The binder covers a patch of antibiotic biosynthesis monooxygenase from Nonomuraea jabiensis where helices and loops meet, mixing acidic side chains with aromatic and aliphatic ones. The binder is an 81-residue minibinder that approaches this surface with two helices.

Target sequence: MIVRTWTGRVPIRHAAAFARHLQATGAAECATVPGCLGSRTVRTEIDGWVEFRFISRWQSWEAIGLFAGPDIGKAVLYPGDEAYELRASATVEHEEIET

Starting binder: SELQRQLDSVTAQLEVNIAAYLGLRARRRGIALLEMAQGPSAEIRRMQEDVAAQERSVGAIRSRLRAEQVDLERQIREQQQ

This is the structural model for those sequences.
């Protein structure tokens, strides 16, 4: 099992709307990809910003490739992200977990 | 107001554009799965090229709509001081 963690921050005033946007884009899309085992979002307030960690679980590296494309280390970003003043990490982290 | 109605219209069109983008991503995955099952072919390459062309079109539309949205937001702020 592989855990993929995307990180991004928005100003607090945009946090509620961005959370809905993330559910309608990244979370909704992940749920449609074969080999996605689920996802969740963790929010943390930091100095006027809210940091979102979008955490998805995957059966295989191949399944992640179907979602993220051939360069799996690059973040998947969506149209409309810019309306929330999103500051996202350009890269994502992966952790392989033995089961 | 007229500016607000125009802004609402552009915002709605951007939401349609997001949905179109998600649809193209799903189509790209379907083509990738087909290629895995059948191997590469001229037909699969044509399908990939068709999706890529549609992605470029959706991107161009988004750029225009986003620029229009930003300008309308600016005009509304200036009108309200």
């Amino acid at each position: 099992m592989i855990v993929r963690t995307w990180t991004g921050r928005v100003p607090i005033r945009h946090a509620a709307a961005f959370a809905r946007h993330l559910q309608a884009t990244g979370a909704a899309e992940c749920a449609t990809v074969p080999g996605c085992l689920g996802s969740r979002t963790v929010r943390t307030e930091i100095d006027g910003w809210v940091e979102f960690r979008f955490i998805s679980r995957w059966q295989s590296w191949e399944a992640i490739g179907l979602f993220a494309g051939p360069d799996i280390g690059k973040a998947v970003l969506y149209p409309g992200d810019e309306a929330y003043e999103l500051r996202a990490s350009a890269t994502v982290e992966h952790e392989e977990i033995e089961t | 107001s007229e500016l607000q109605r125009q802004l609402d219209s552009v915002t709605a069109q951007l939401e349609v554009n997001i949905a179109a983008y998600l649809g193209l991503r799903a189509r790209r995955r379907g083509i990738a799965l087909l290629e895995m099952a059948q191997g590469p072919s001229a037909e699969i390459r044509r399908m990939q090229e068709d999706v890529a062309a549609q992605e470029r079109s959706v991107g161009a539309i988004r750029s225009r709509l986003r620029a229009e949205q930003v300008d309308l937001e600016r005009q509304i702020r200036e009108q309200q001081q």

All structures here are models, and every change in binding is computed rather than measured. Each mutant is built from and compared with the working design, the best so far. Swaps always refer to the binder.

## Positions 37 and 67

What does A37R+A67M do? Predicted binding is about the same. Neither position touches the target steadily, before or after. Binder Arg66 loses its contact with target Glu82, and the starting sequence remains the working design.

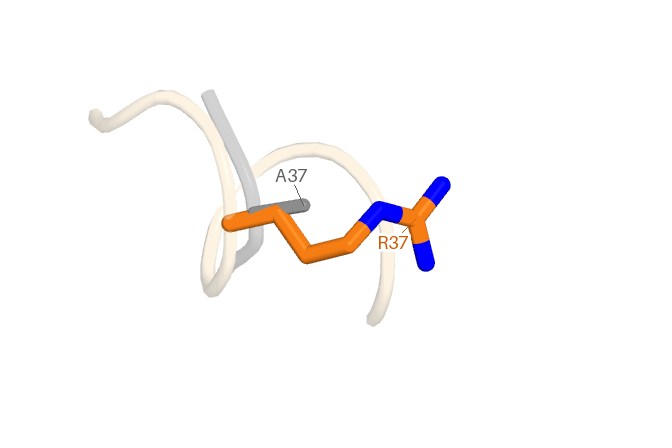
A37R, with no target residue close enough to draw; close-ups show old side chains in gray, new ones in orange and target residues in blue. The close-ups each come from a single predicted structure, whose polar contacts are dashed; the text follows the consensus of the predictions, so the two can differ.

## Position 32

How does A32V fare? It outperforms the starting design in silico. Alanine on the first helix only grazes target Leu66, whereas valine packs against it, probably burying more nonpolar surface. This mutant becomes the working design.

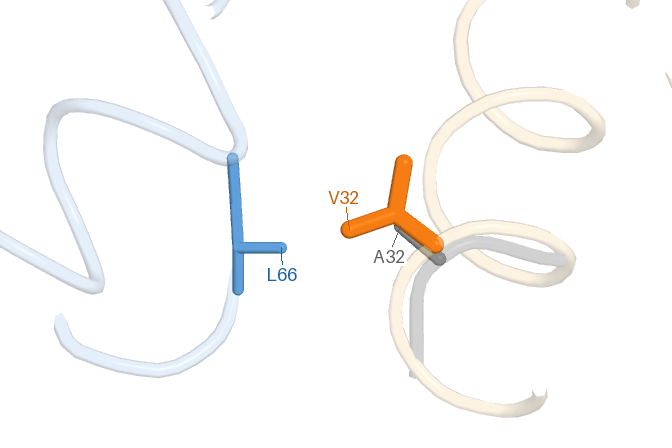
A32V beside target Leu66.

## Positions 18 and 21

What follows from I18N+Y21R? Predicted binding is far weaker. Binder Ile18 and Tyr21 both rested on target Pro79, and the mutant has no reliable placement. Polar replacements may suit the proline ring poorly, but neither swap can be blamed alone.

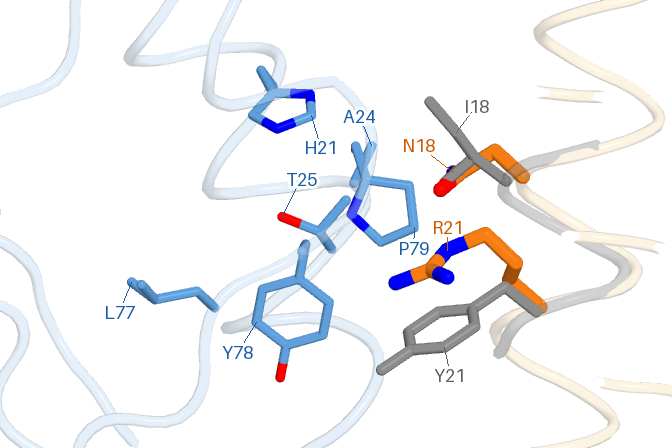
I18N+Y21R laid onto the earlier pose, with target Thr25, Tyr78 and Pro79.

## Positions 18 and 25

And I18L+R25A? This pair is expected to reduce affinity sharply. Besides Ile18's contact with target Pro79, it puts at stake binder Arg25's salt bridge to target Glu29 and hydrogen bond to the target's Phe67 backbone. No dependable pose emerges. Alanine can form neither bond, making it the likelier cause, though this is not isolated.

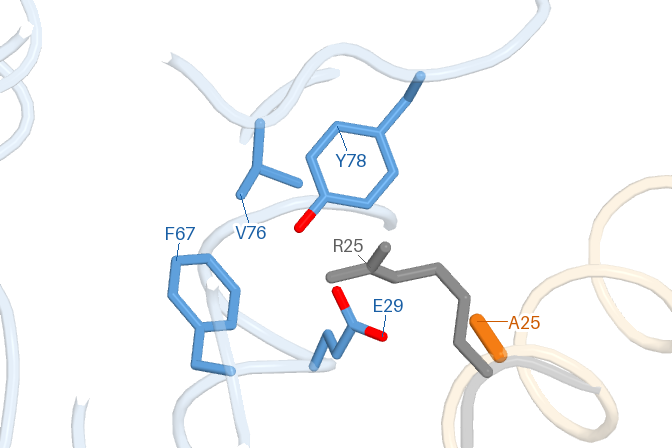
R25A laid onto the earlier pose, with target Glu29 and Phe67.

## Position 18

What about I18R alone? It underperforms by a wide margin in silico. Isoleucine lay against target Pro79, while arginine lies against target Ala24 and Thr25. A long, charged side chain may fit badly there, with no acidic partner among its contacts.

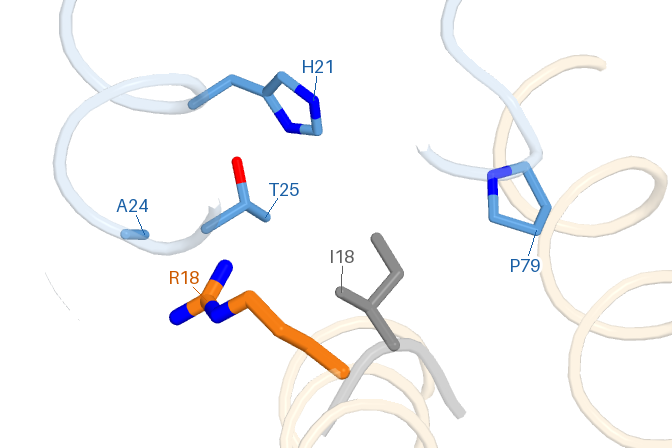
I18R with target Ala24, Thr25 and Pro79.

## Position 32 again

Does V32T matter? Predicted binding hardly moves. Threonine has valine's shape with a hydroxyl replacing a methyl, and only brushes the target Leu66 that valine packed against. Valine stays.

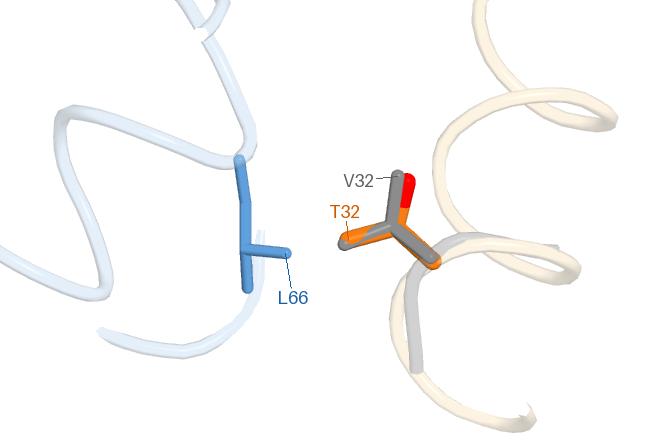
V32T beside target Leu66.

## Positions 62 and 70

What comes of R62M+V70I? Predicted binding is far stronger, and this becomes the working design. Both swaps lie on the second helix. Met62 keeps arginine's packing on target Pro79 but gives up its salt bridge to target Glu82. Ile70 reaches target Ala83 and Tyr84, where valine made no lasting contact.

Elsewhere, binder Tyr21 gains target Tyr78, and binder Ser63 hydrogen-bonds to target Glu82 and the Gly80 backbone. Packing is lost between binder Ile18 and target Pro79, binder Arg29 and target Glu29, and binder Val32 and target Leu66. Added nonpolar contact may reseat the binder, but the credit belongs to the pair.

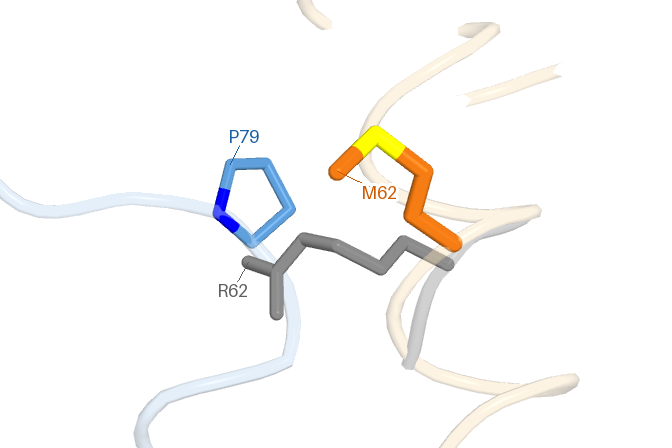
R62M beside target Pro79, with the old binder laid onto the new pose.

## Positions 57 and 63

How does S57A+S63D compare? It performs on a par in silico and is not kept. Position 57 stays clear of the target. Asp63 retains serine's hydrogen bond to the target's Gly80 backbone and trades the bond to target Glu82 for packing on Pro79.

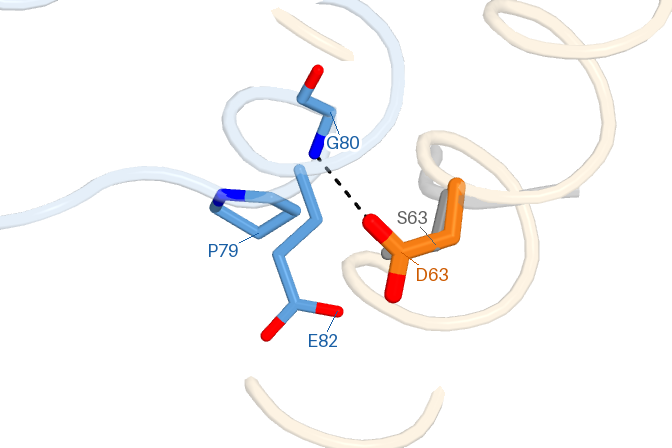
S63D with target Pro79, Gly80 and Glu82.

## Positions 22 and 62

What happens with L22D+M62F? Expected affinity falls steeply. Binder Leu22 packed against target Glu29 and Tyr78, and Met62 against target Pro79; the mutant cannot be placed with confidence. Aspartate might repel Glu29, or the rigid phenyl ring might crowd Pro79, and the two effects cannot be separated.

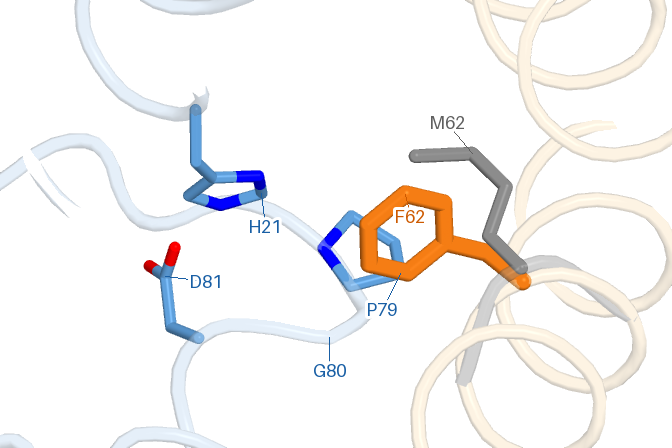
M62F laid onto the earlier pose, with target His21, Pro79 and Gly80.

## Position 28

Does R28V make a difference? No real change in affinity is predicted. Neither side chain holds a contact with the target, so this first-helix charge seems dispensable. The working design stands.

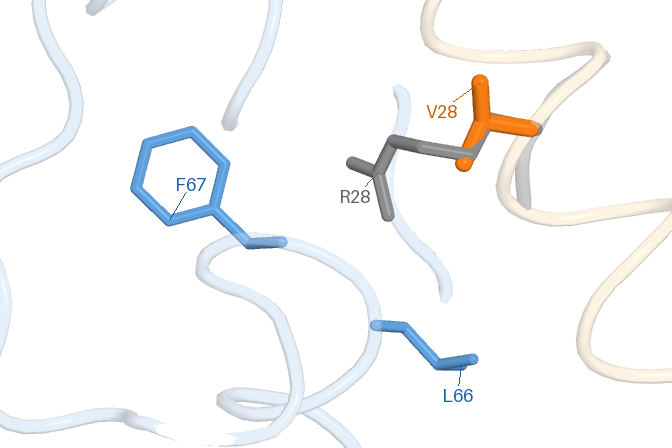
R28V with target Leu66 and Phe67.

## Positions 21 and 25

What is the effect of Y21M+R25L? The mutant underperforms badly in silico. Binder Tyr21 covered target Tyr78 and Pro79, while Arg25 linked target Glu29 and Phe67. The new pose is too uncertain to read. Leucine offers neither charge nor a side-chain hydrogen bond, a plausible cause, although the aromatic ring goes too.

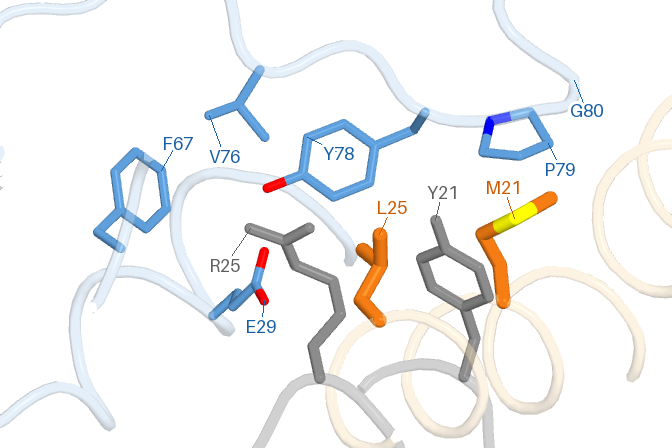
Y21M+R25L with target Glu29, Phe67, Tyr78 and Pro79.

## Positions 56 and 63

And R56E+S63N? Predicted binding holds level, so neither swap is carried forward. The charge reversal at 56 is away from the contacts. Like aspartate, Asn63 keeps the bond to the target's Gly80 backbone and touches Pro79, but lets go of Glu82. Binder Leu22 also slips off target Glu29.

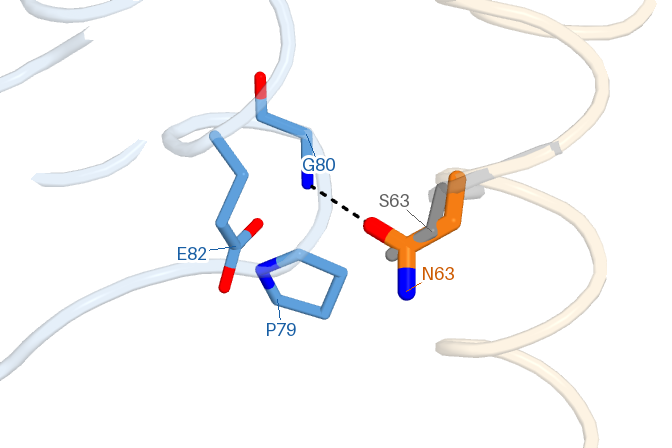
S63N with target Pro79, Gly80 and Glu82.

## Position 66

How does R66Q behave? It matches the working design in silico. Glutamine, like arginine, hydrogen-bonds to target His21 and Tyr84 and packs on target Gly80, Ala83 and Tyr84. Reach and hydrogen bonding appear to matter more than charge here. Arginine stays.

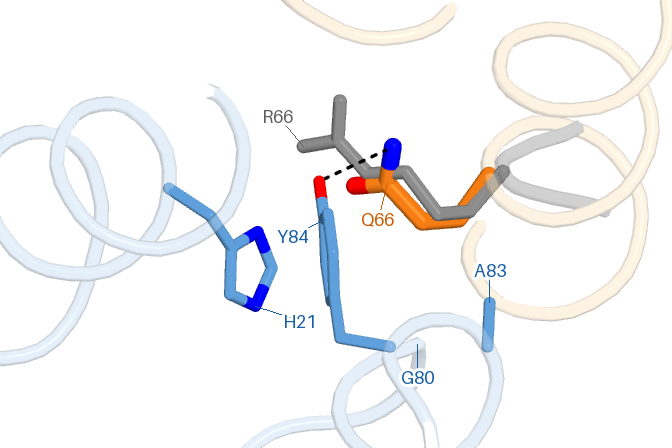
R66Q with target His21, Gly80, Ala83 and Tyr84.

## Position 9

What does S9Q change? Expected affinity is essentially unaltered. Early in the first helix, neither serine nor glutamine engages the target, and the swap is left behind.

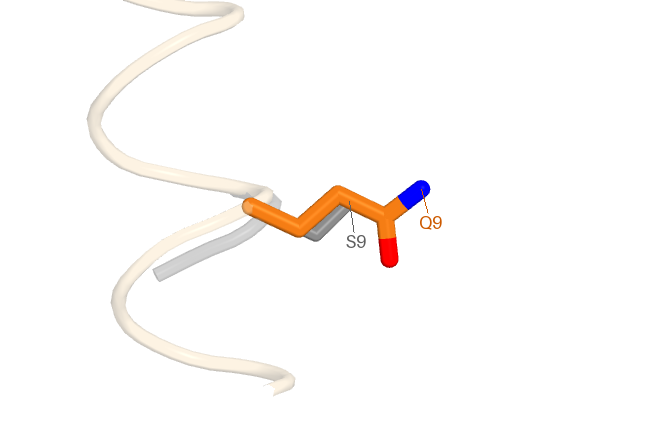
S9Q, with no target residue close enough to draw.

## Positions 25 and 32

Where does R25N+V32I lead? Predicted binding is weaker. Asn25 still packs against target Glu29 and hydrogen-bonds to it, but arginine's salt bridge and its bond to the target's Phe67 backbone are gone. Ile32 sits more fully on target Leu66 than valine did. The shorter, neutral residue at 25 is the likelier cost.

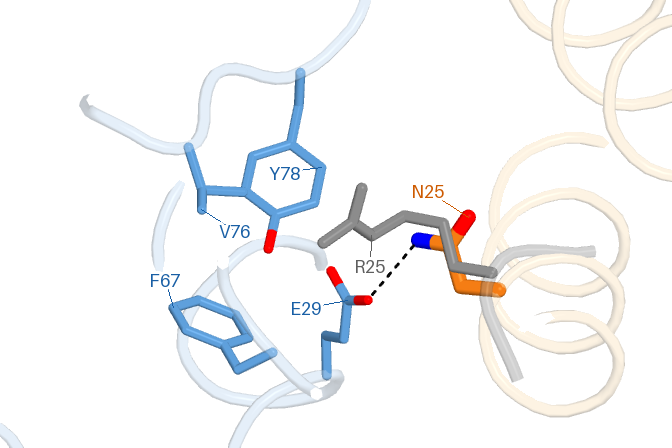
R25N with target Glu29 and Phe67.

## Positions 21 and 62

How about Y21M+M62V? The two designs are about even in silico, and the working design is retained. Both new side chains still pack on target Pro79. Position 21 loses target Tyr78, which binder Arg25 picks up while losing its bond to the target's Phe67 backbone. Since Met21 is tolerated here, R25L looks the likelier cause of the predicted loss with Y21M+R25L.

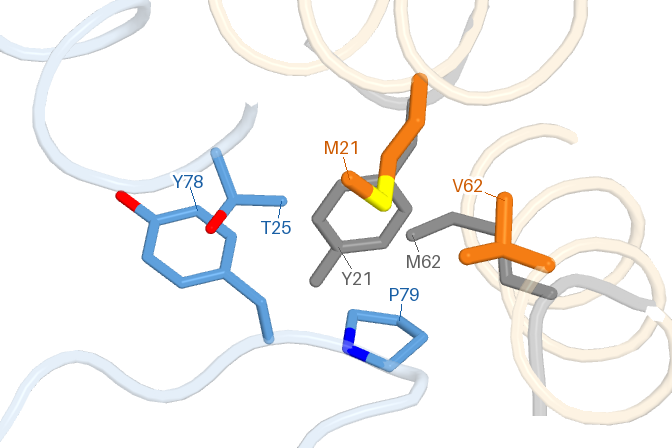
Y21M+M62V with target Thr25, Tyr78 and Pro79.

## Positions 32 and 67

What does V32A+A67L bring? Little change in binding is predicted, and it is not adopted. Ala32 gives up valine's faint touch on target Leu66, while Leu67 packs on the target Ala83 that alanine only skimmed. The effects may cancel, or both may be small.

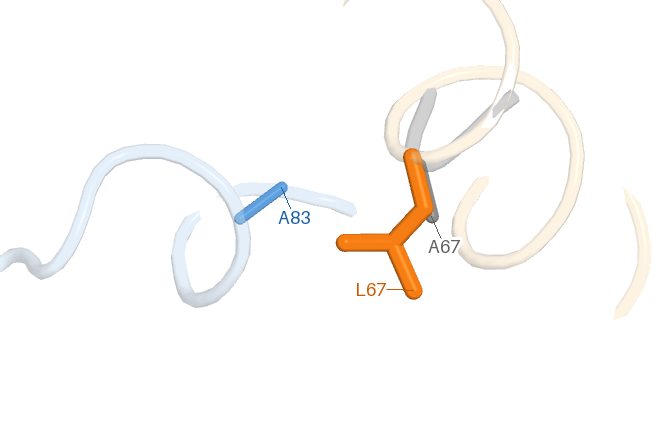
A67L beside target Ala83.

## Position 22

How does L22F turn out? It is expected to reduce affinity. Phenylalanine keeps leucine's contacts with target Glu29 and Tyr78 and adds target Thr25. Binder Val32 and Met36 gain target Leu66 and Glu62 respectively, but binder Tyr21 loses target Tyr78. The bulky ring may shift the helix, though the contacts do not clearly explain the loss.

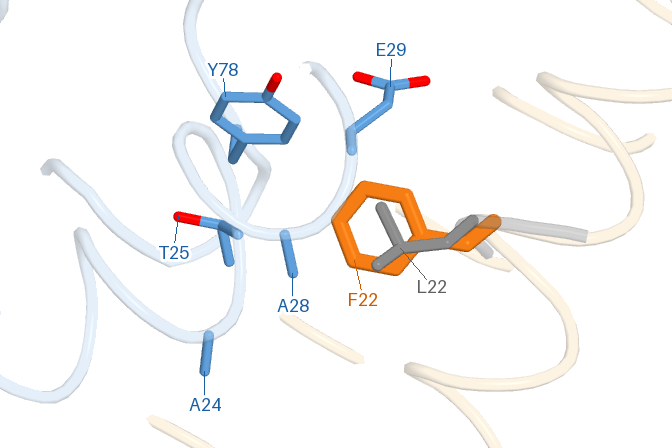
L22F with target Thr25, Glu29 and Tyr78.

## Position 67

What does A67M do by itself? Predicted binding stays much as it was, so alanine remains. Methionine packs on target Ala83, as leucine did, suggesting that extra contact from this position adds little.

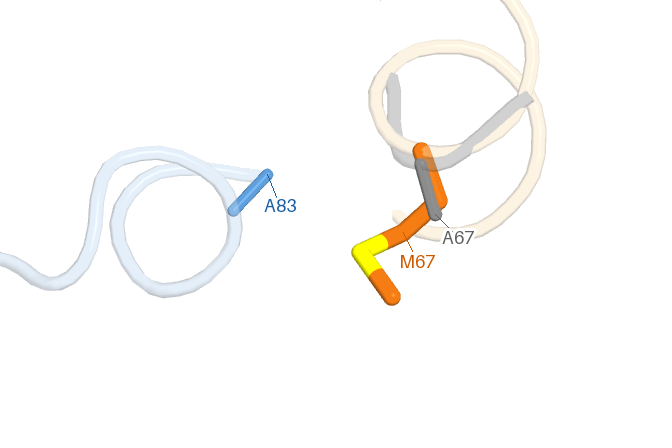
A67M beside target Ala83.

## What this target wants

The best design carries A32V+R62M+V70I. Its predicted binding is far stronger than that of the starting design, and its interface is modelled with confidence.

Final binder: SELQRQLDSVTAQLEVNIAAYLGLRARRRGIVLLEMAQGPSAEIRRMQEDVAAQERSVGAIMSRLRAEQIDLERQIREQQQ

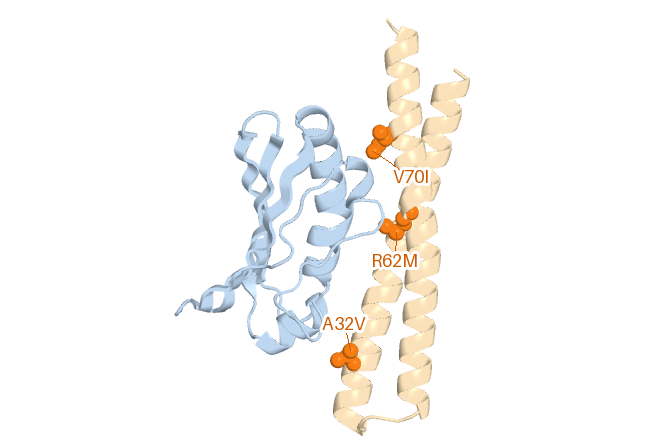
The final complex, with the target pale blue, the binder pale orange and side chains that differ from the start as orange spheres.

On the first helix, the predictions favor arginine at binder position 25, paired with target Glu29; every mutant replacing it fared worse, though each carried another swap. Binder Arg29 also bridges to target Glu29 and, with binder Leu33, covers target Leu66, but neither was varied. Binder position 21 suits tyrosine or methionine against target Pro79, and 22 suits leucine against target Tyr78. Valine at 32 helped early but only grazes the target in the final model.

On the second helix, they favor nonpolar side chains at binder positions 62 and 70, against target Pro79 and Ala83/Tyr84 respectively. Position 63 accepts a small polar residue bonding to the target's Gly80 backbone, and 66 takes arginine or glutamine reaching target His21 and Tyr84.

The predictions argue against arginine at binder position 18 and phenylalanine at 22, and against the pairs I18N+Y21R and L22D+M62F. They show little to gain from enlarging position 67 or altering residues that do not reach the target.